The target is the chemotaxis protein CheX from Rhodobacterales, possibly a single domain of it: MNNHFDLPERLNHQGARHLYAALLGMPPGDTTLNAGGVTFVGGLALQVLLSAAAQWRSRGFRFDCLTMSPAFTDDIARMGVDPKELREIGSHAADYSCH

The starting binder is a nanobody: QVQLVESGGGLVQAGDSLRLSCAASGRTSSDDIVGWFRQALGKEREFVAVIYTGVGLTYYTDSVKGRFTISRDNAKNTVYLQMNSLKPEDTAVYYCARVPLSSLGDVTSESSWDYWGQGTQVTVSS

The predicted pose of the binder on its target:
């Protein structure tokens, strides 16, 4: 029904592989992620998160990174990603999006 | 082959804590996934928690979230289940299970898991 993950401390290449497998191995449903303990986010892991968010939402499920550590937010911002793209706050995908 | 041995079960009162251990021997990989299941008398085996041992990613069934914590000690090839605030409804035989990442299906289905321990009894009295 609702899937809840605690993300690993390091979302490096190995973390991305495991996250991808975990998301594929879960039953369909709303998914929330706890990123409160994350100290590093790599490019591949961010790609997995963004793809999963898009895919879940296209199927009518929520995909929400409920808790973001400062390191998580800083790393994805350095890669040009607004944290709001990984949140479900009031359906504000258009809160600001580049056209 | 892989052999799994659970330990740490026992009889406790509601509100107490227990820590279960799942020690693995044989051919294991850091890409292995370890889960805990439980089976109450007269019921089917149900998923409790999983850890992706290589990275520490965890997932829990709703009824134990916030009370149970799965963790690992890769040097000892051991996975733990810390069970706090135990309730009579937690009474069951607890089994650990193991599967390679490459073979992972639905982690909540017992048919997705290759190796199982013999179980350890946890009994929570009111």
């Amino acid at each position: 029904m609702n899937n809840h993950f605690d993300l690993p401390e390091r979302l490096n290449h190995q973390g991305a592989r495991h996250l991808y497998a975990a998301l594929l191995g879960m039953p369909p449903g709303d998914t929330t992620l706890n990123a409160g303990g994350v100290t590093f986010v790599g490019g591949l892991a961010l790609q997995v998160l963004l793809s999963a968010a898009a895919q879940w939402r296209s199927r009518g499920f929520r995909f929400d990174c409920l808790t973001m550590s400062p390191a998580f937010t800083d790393d994805i911002a350095r890669m040009g990603v607004d944290p709001k793209e990984l949140r479900e706050i009031g359906s504000h995908a258009a809160d600001y999006s580049c056209h | 082959q892989v052999q799994l041995v659970e330990s740490g079960g026992g009889l406790v009162q509601a509100g107490d804590s227990l820590r279960l251990s799942c020690a693995a021997s044989g051919r294991t990989s850091s890409d292995d996934i370890v889960g805990w299941f439980r089976q109450a008398l007269g019921k089917e085996r149900e998923f409790v928690a999983v850890i992706y041992t290589g990275v520490g990613l965890t997932y829990y069934t709703d009824s134990v979230k916030g009370r149970f914590t799965i963790s690992r000690d890769n040097a000892k090839n051991t996975v733990y289940l810390q069970m706090n605030s135990l309730k009579p409804e937690d009474t069951a035989v607890y089994y650990c299970a193991r599967v390679p990442l490459s073979s992972l299906g639905d982690v909540t289905s017992e048919s997705s898991w290759d190796y199982w321990g013999q179980g350890t009894q946890v009994t929570v009295s009111s």

The site on CheX combines strand residues (Asn2 to Asp6, Thr32), helical residues (Gln14, Gly15, His18, Leu19, Ala22, Gly25) and loop residues (Met1, Leu7, Pro8, Met26, Pro27, Leu66). All structures and binding changes here come from a computational model, not from measurement.

Every substitution is in the nanobody, numbered sequentially rather than by an antibody scheme. Each variant is compared with its parent, the best design so far. The first parent is the starting nanobody, which the model cannot place confidently on CheX.

## Variant 1

What does p.Tyr59Leu + p.Asp106Tyr do?

Result: The pair is predicted to boost binding greatly, and becomes the parent. A defined complex appears, with Leu59 in CDR2 against the target's His4, Phe5 and Met26, and Tyr106 in CDR3 against its Gly25, Met26 and Pro27. Both side chains plausibly suit this largely nonpolar surface, though their contributions cannot be separated.

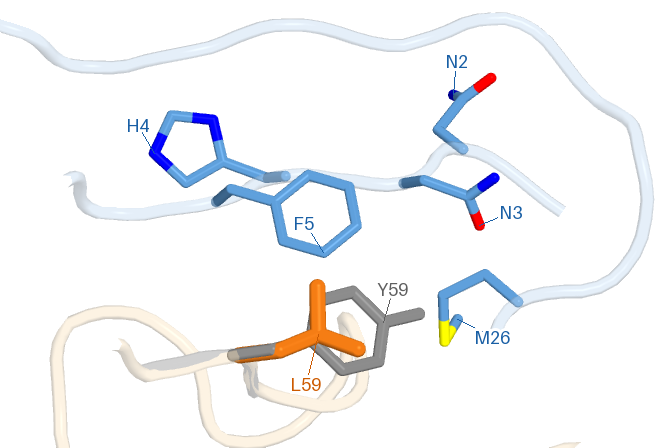
Position 59 in p.Tyr59Leu beside CheX Asn2 to Phe5 and Met26, with the old side chain gray, the new one orange and target residues blue. Only one of the repeated predictions is pictured each time, with dashes for its possible hydrogen bonds; the discussion ignores those that don't recur across predictions.

## Variant 2

How does p.Leu59Tyr + p.Val107Phe compare?

Result: Predicted binding is weaker, so the parent stays. Tyr59 hydrogen-bonds to the target's Asn3 and still touches Phe5, but leaves His4 and Met26. Phe107 keeps a backbone hydrogen bond with target Gly25 and adds packing there and on Met26. Meanwhile, nanobody Leu57 loses target Ala22, and nanobody Thr108 shifts from Met26 to Pro27. The larger rings may disturb the surrounding fit.

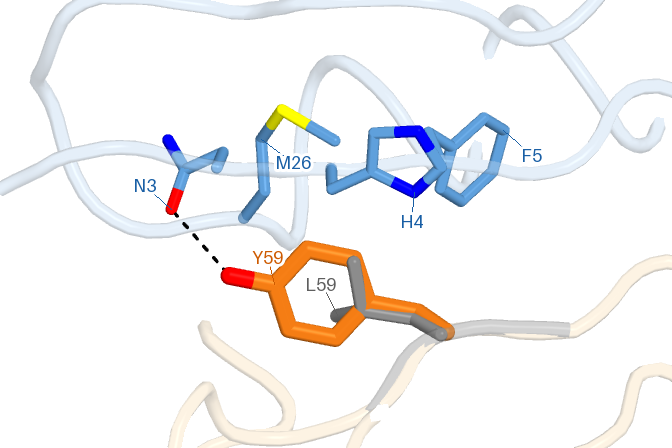
p.Leu59Tyr near CheX Asn3, His4, Phe5 and Met26.

## Variant 3

What follows from p.Asp31Leu + p.Tyr52Ser?

Result: The variant is predicted to bind far more weakly, and has no reliable placement. In the parent, Asp31 in CDR1 forms a salt bridge with the target's Arg17, while Tyr52 in CDR2 lies against its His18 and Ala22. Leucine lacks the charge and serine lacks the ring, so either loss could matter.

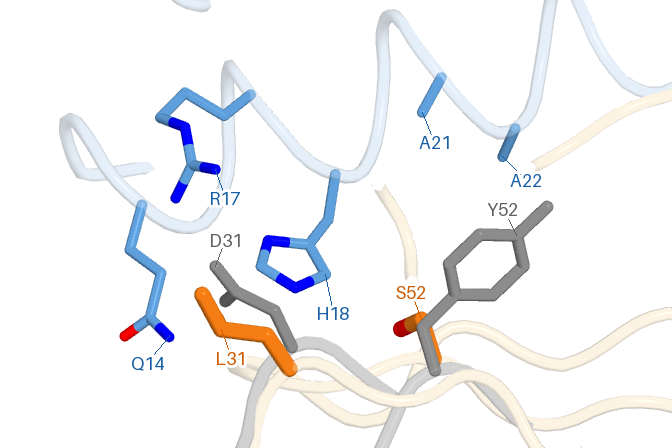
p.Asp31Leu + p.Tyr52Ser overlaid on the parent's pose, near CheX Arg17, His18 and Ala22.

## Variant 4

What is the effect of p.Tyr52Arg + p.Leu59Asn?

Result: Predicted binding is sharply reduced, and the model no longer settles on a complex. Polar side chains replace both Tyr52, on the target's helix, and Leu59, on its strand and Met26. Arginine and asparagine are costly to bury, which may explain the drop.

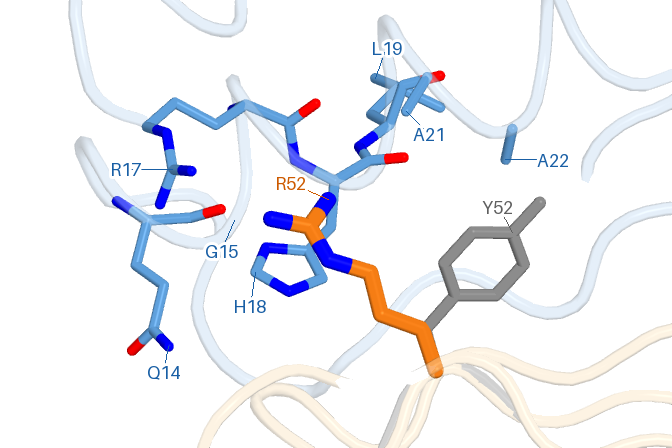
p.Tyr52Arg overlaid on the parent's pose, near CheX Arg17, His18 and Ala22.

## Variant 5

How does p.Thr58Arg + p.Leu104Trp fare?

Result: Predicted binding is much stronger, making this the new parent. Arg58 retains threonine's backbone hydrogen bond with the target's Asp6, and adds packing and a salt bridge to that acidic residue. Framework Tyr60 gains a backbone hydrogen bond with target His4, to which nanobody Asp62 also hydrogen-bonds. This resembles two strands pairing edge to edge. Position 104 makes no lasting contact before or after, so arginine is the likelier contributor, although it is not tested alone.

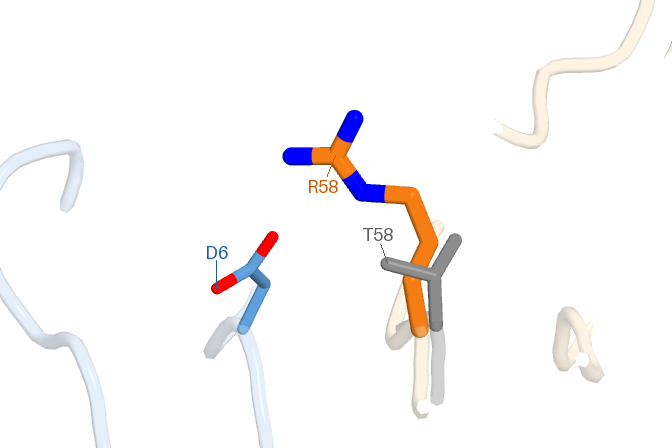
p.Thr58Arg beside CheX Asp6.

## Variant 6

What happens with p.Ile33Val + p.Arg58Thr?

Result: These substitutions are predicted to diminish binding, and are dropped. Thr58 keeps only the backbone bond to the target's Asp6, and nanobody Tyr60 loses its backbone bond to target His4. Since Trp104 remains and position 33 has no steady contact either way, this supports a role for arginine, though Val33 could act indirectly.

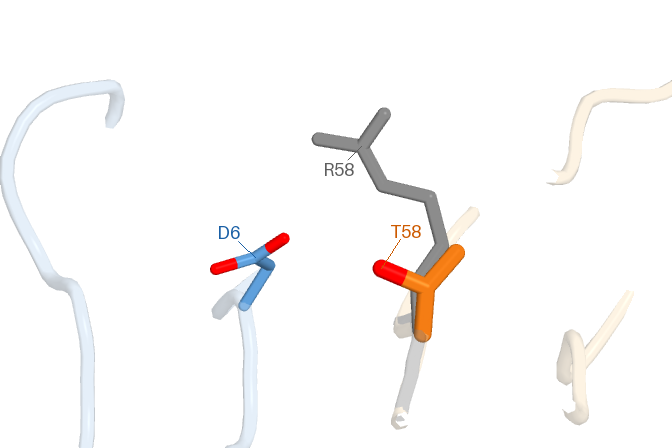
p.Arg58Thr beside CheX Asp6.

## Variant 7

What comes of p.Thr53Leu + p.Gly54Ala + p.Thr108Gly + p.Trp113Tyr?

Result: Predicted binding is improved, and all four are carried forward. Ala54 just grazes the target's Gln14 and His18, Gly108 gives up threonine's packing on Met26 and Pro27, and positions 53 and 113 remain without steady contacts.

Elsewhere, nanobody Tyr60 gains packing on target Asp6, while Tyr106 reaches target Met1 and hydrogen-bonds to Asn3. Nanobody Asp31 loses its bonds to target Arg17 and His18, and Val55 leaves target Pro8. The binder may be settling toward the N-terminal strand, but no single substitution can be credited.

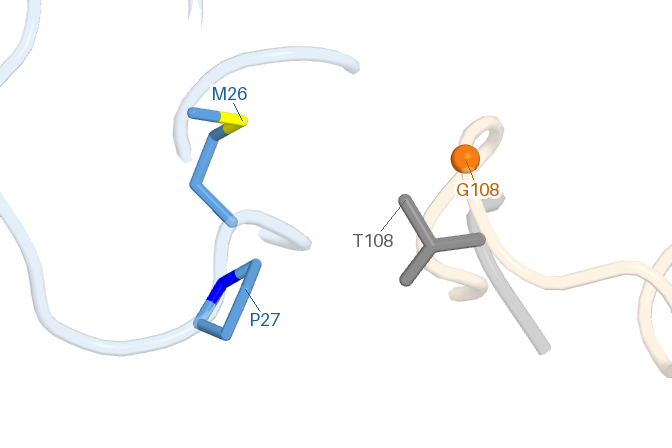
p.Thr108Gly near CheX Met26 and Pro27.

## Variant 8

Does p.Val55Ala + p.Tyr106Trp alter the prediction?

Result: Predicted binding is essentially unchanged, and the parent is retained. Like valine, Ala55 touches the target's Gln14 and His18. Trp106 still covers target Gly25, Met26 and Pro27, but loses Met1 and trades the Asn3 hydrogen bond for packing. Either ring appears to serve, unless the two substitutions offset each other.

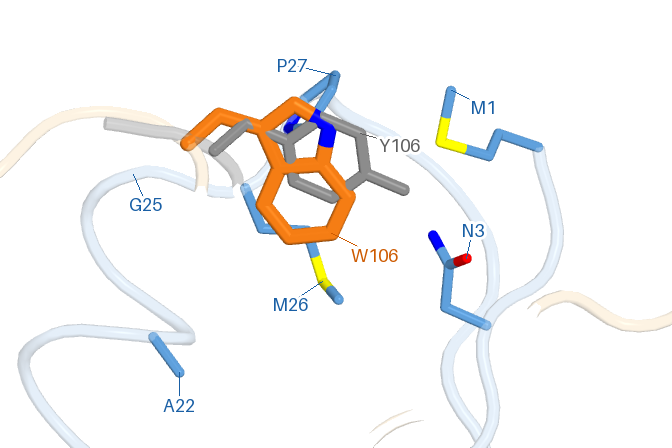
p.Tyr106Trp near CheX Met1, Asn3, Gly25, Met26 and Pro27.

## Variant 9

What does p.Asp31Glu + p.Leu57Ile + p.Arg58Lys + p.Leu101Met do?

Result: The variant is predicted to bind much more weakly, with no dependable pose. In the parent, Leu57 nestles among the target's Phe5, Leu7, Pro8, His18 and Leu19. Arg58 packs on target Asp6 and keeps its backbone bond, though no longer the salt bridge. Leu101 touches target His18, and Asp31 has no steady partner. Each substitution preserves charge or hydrophobicity, so shape may be at issue, perhaps isoleucine's branching close to the backbone.

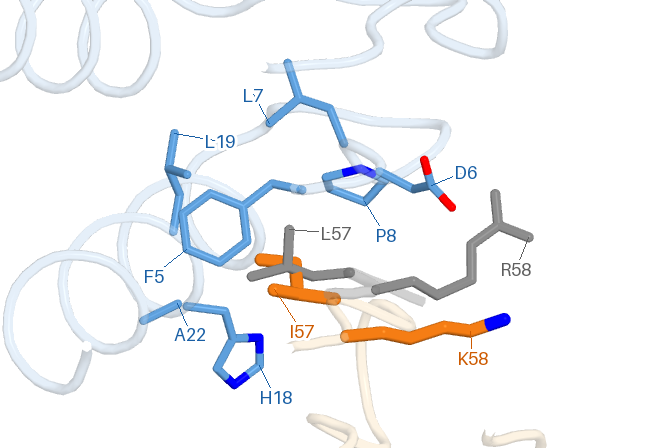
p.Leu57Ile + p.Arg58Lys near CheX Phe5 to Pro8, His18 and Leu19.

## Variant 10

How does p.Leu57Phe + p.Tyr106Arg perform?

Result: Predicted binding is far weaker, and the binder's position becomes uncertain. Phenylalanine may be too bulky for the niche Leu57 fills between the target's strand and helix. Arginine replaces the ring lying across target Gly25, Met26 and Pro27 with a charge that has no obvious partner. Either could be responsible.

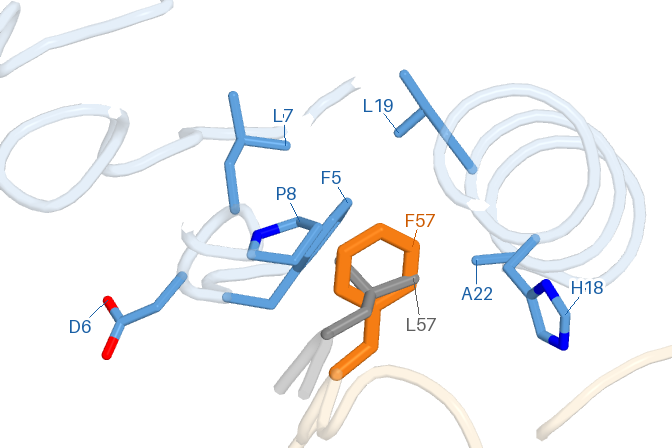
p.Leu57Phe near CheX Phe5, Leu7, Pro8, His18 and Leu19.

## Variant 11

What changes with p.Val55Ile + p.Ser103Ala?

Result: Predicted binding is reduced, so neither is kept. Ile55 adds the target's Pro8 and Gly15 to valine's contacts with Gln14 and His18, while position 103 has no steady contact in either form. The contacts do not explain the decline, and show that touching more of the target need not help.

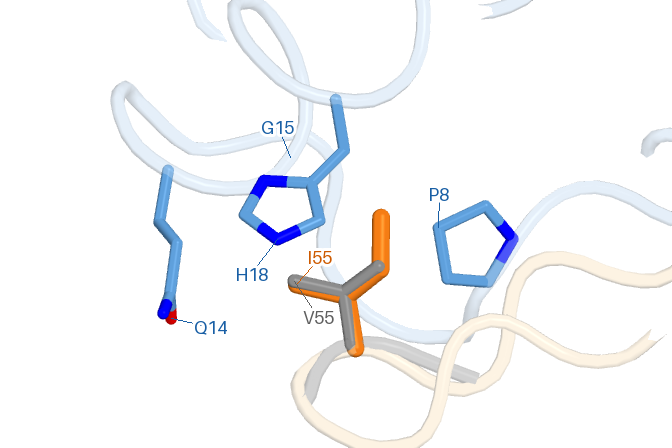
p.Val55Ile near CheX Pro8, Gln14, Gly15 and His18.

## Variant 12

What is predicted for p.Leu57Phe + p.Leu101Thr?

Result: The pair is predicted to diminish binding severely, leaving no convincing complex. Both original leucines touch the target's His18. Phe57 may again overfill its niche, while the smaller, polar Thr101 offers less nonpolar surface to the histidine ring.

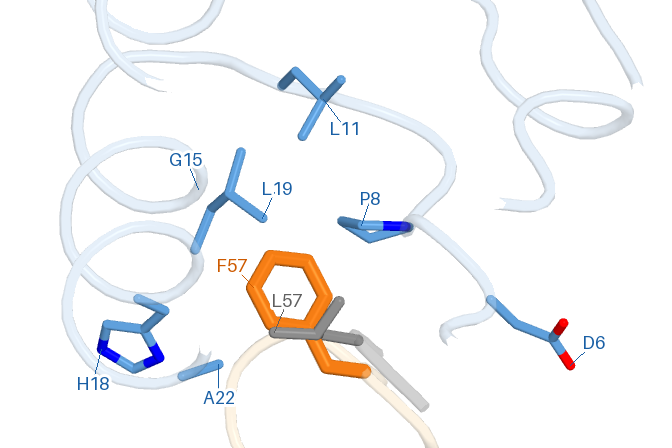
p.Leu57Phe near CheX Pro8, His18, Leu19 and Ala22.

## Variant 13

How about p.Asp31Thr + p.Arg58His + p.Leu59Gln + p.Trp104Val?

Result: Predicted binding is greatly reduced, and the model cannot place the variant with confidence. Asp31 and Trp104 have no steady contacts in the parent, so suspicion falls on the other two positions. Histidine is shorter than arginine and mostly uncharged beside target Asp6. Glutamine brings a polar amide to where Leu59 now rests on target Asn3 and Phe5.

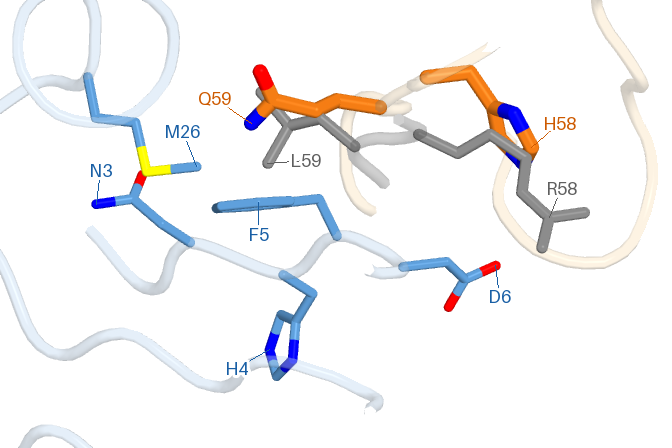
p.Arg58His + p.Leu59Gln near CheX Asn3 to Asp6 and Met26.

## Variant 14

What follows from p.Leu57Tyr + p.Leu59Val?

Result: This variant is predicted to bind far more weakly, without a well-defined pose. The parent's two leucines both touch the target's Phe5. Tyrosine may crowd the niche at 57, and valine may fall short at 59, though neither effect is isolated.

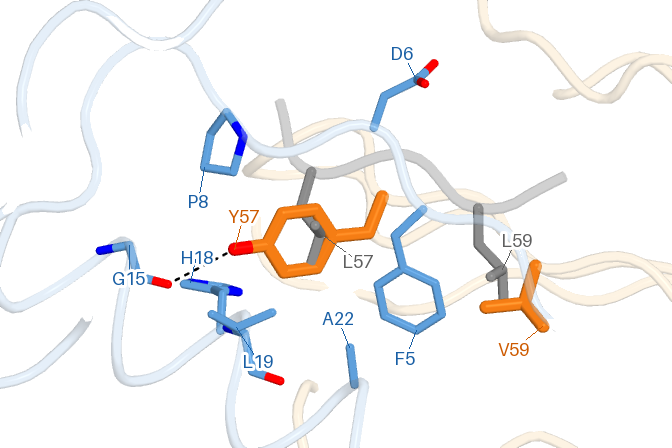
p.Leu57Tyr + p.Leu59Val near CheX Phe5, Pro8, His18 and Leu19.

## Variant 15

What does p.Arg58Thr + p.Leu59Tyr do to this parent?

Result: Predicted binding is much weaker, and no trustworthy complex emerges. Both positions revert to their starting residues, removing the arginine on target Asp6 and the leucine on Asn3 and Phe5. The other accumulated substitutions, including Tyr106, do not compensate, which suggests that this CDR2 pair is central.

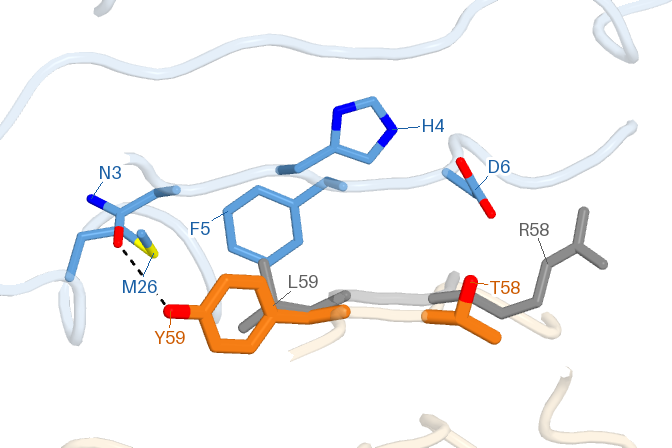
p.Arg58Thr + p.Leu59Tyr near CheX Asn3 to Asp6 and Met26.

## Variant 16

How does p.Leu59Phe + p.Ser103Asn compare?

Result: Predicted binding is weaker, and the parent stands. Phe59 adds the target's His4 and Met26 to leucine's contacts, while position 103 still has no steady partner. However, nanobody Tyr60 loses its packing on target Asp6, and Tyr106 loses Met1 and the Asn3 hydrogen bond. The ring may gain its contacts at its neighbors' expense.

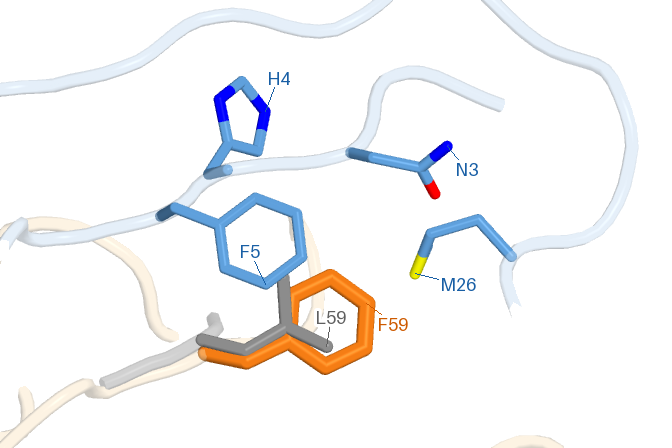
p.Leu59Phe near CheX Asn3, His4, Phe5 and Met26.

## Variant 17

What is the effect of p.Tyr52Val + p.Leu57Phe + p.Leu59Tyr + p.Ser103Lys?

Result: Together they are predicted to diminish binding greatly, and the pose is unresolved. Val52 removes the ring from target His18 and Ala22, aromatics replace both leucines beside target Phe5, and Lys103 adds charge at a position without steady contacts. The three CDR2 changes are the likelier causes, but cannot be disentangled.

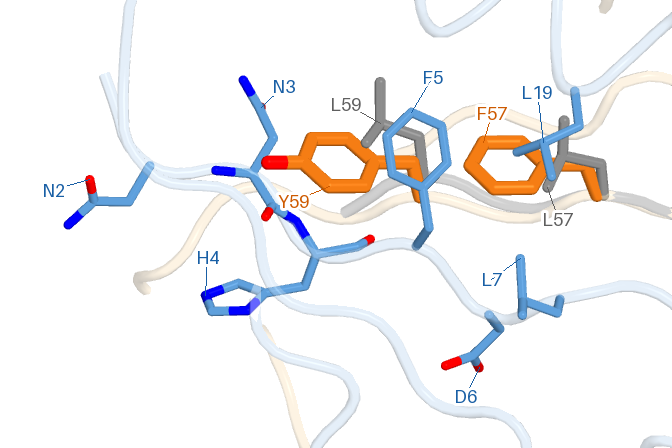
p.Leu57Phe + p.Leu59Tyr overlaid on the parent's pose, near CheX Asn2 to Leu7 and Leu19.

## The best design

Variant 7, which also carries the substitutions of variants 1 and 5, is the best overall. It has a confidently modelled interface and is predicted to bind far more tightly than the start: QVQLVESGGGLVQAGDSLRLSCAASGRTSSDDIVGWFRQALGKEREFVAVIYLAVGLRLYTDSVKGRFTISRDNAKNTVYLQMNSLKPEDTAVYYCARVPLSSWGYVGSESSYDYWGQGTQVTVSS

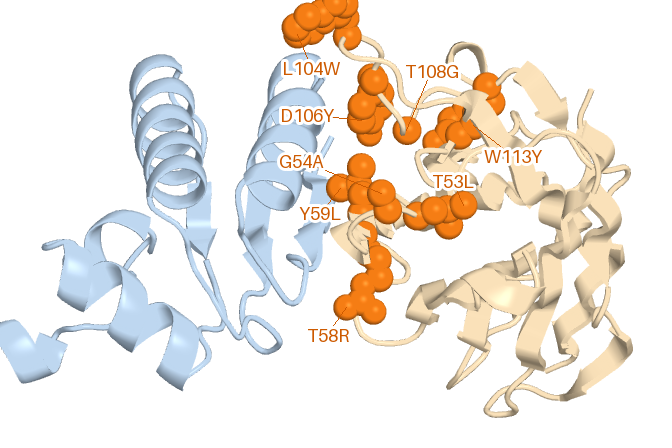
The final complex, with CheX pale blue, the nanobody pale orange and side chains that differ from the start as orange spheres.

## What CheX wants from a binder

The predictions favor a CDR2 that runs along the target's N-terminal strand, with backbone hydrogen bonds from Arg58 to target Asp6 and from framework Tyr60 to target His4. Framework Asp62 and Lys65 extend this contact over target Asn2 and His4. Arginine is preferred at 58, opposite the acidic Asp6, even though its salt bridge does not persist. Leucine is preferred at 57, between strand and helix, and at 59, against target Phe5.

On the target's helix, the model favors the Tyr52 ring over His18 and Ala22, nonpolar Leu101 beside His18, and a small side chain, valine or alanine, at 55. Target Gly25, Met26 and Pro27 suit an aromatic at 106, either tyrosine or tryptophan.

The predictions argue against aromatics or isoleucine at 57, larger, smaller or polar replacements at 59, losing the ring at 52, and a charge at 106. Because substitutions always come in groups, these preferences are inferences, but they suggest that a close fit counts for more than extra contacts.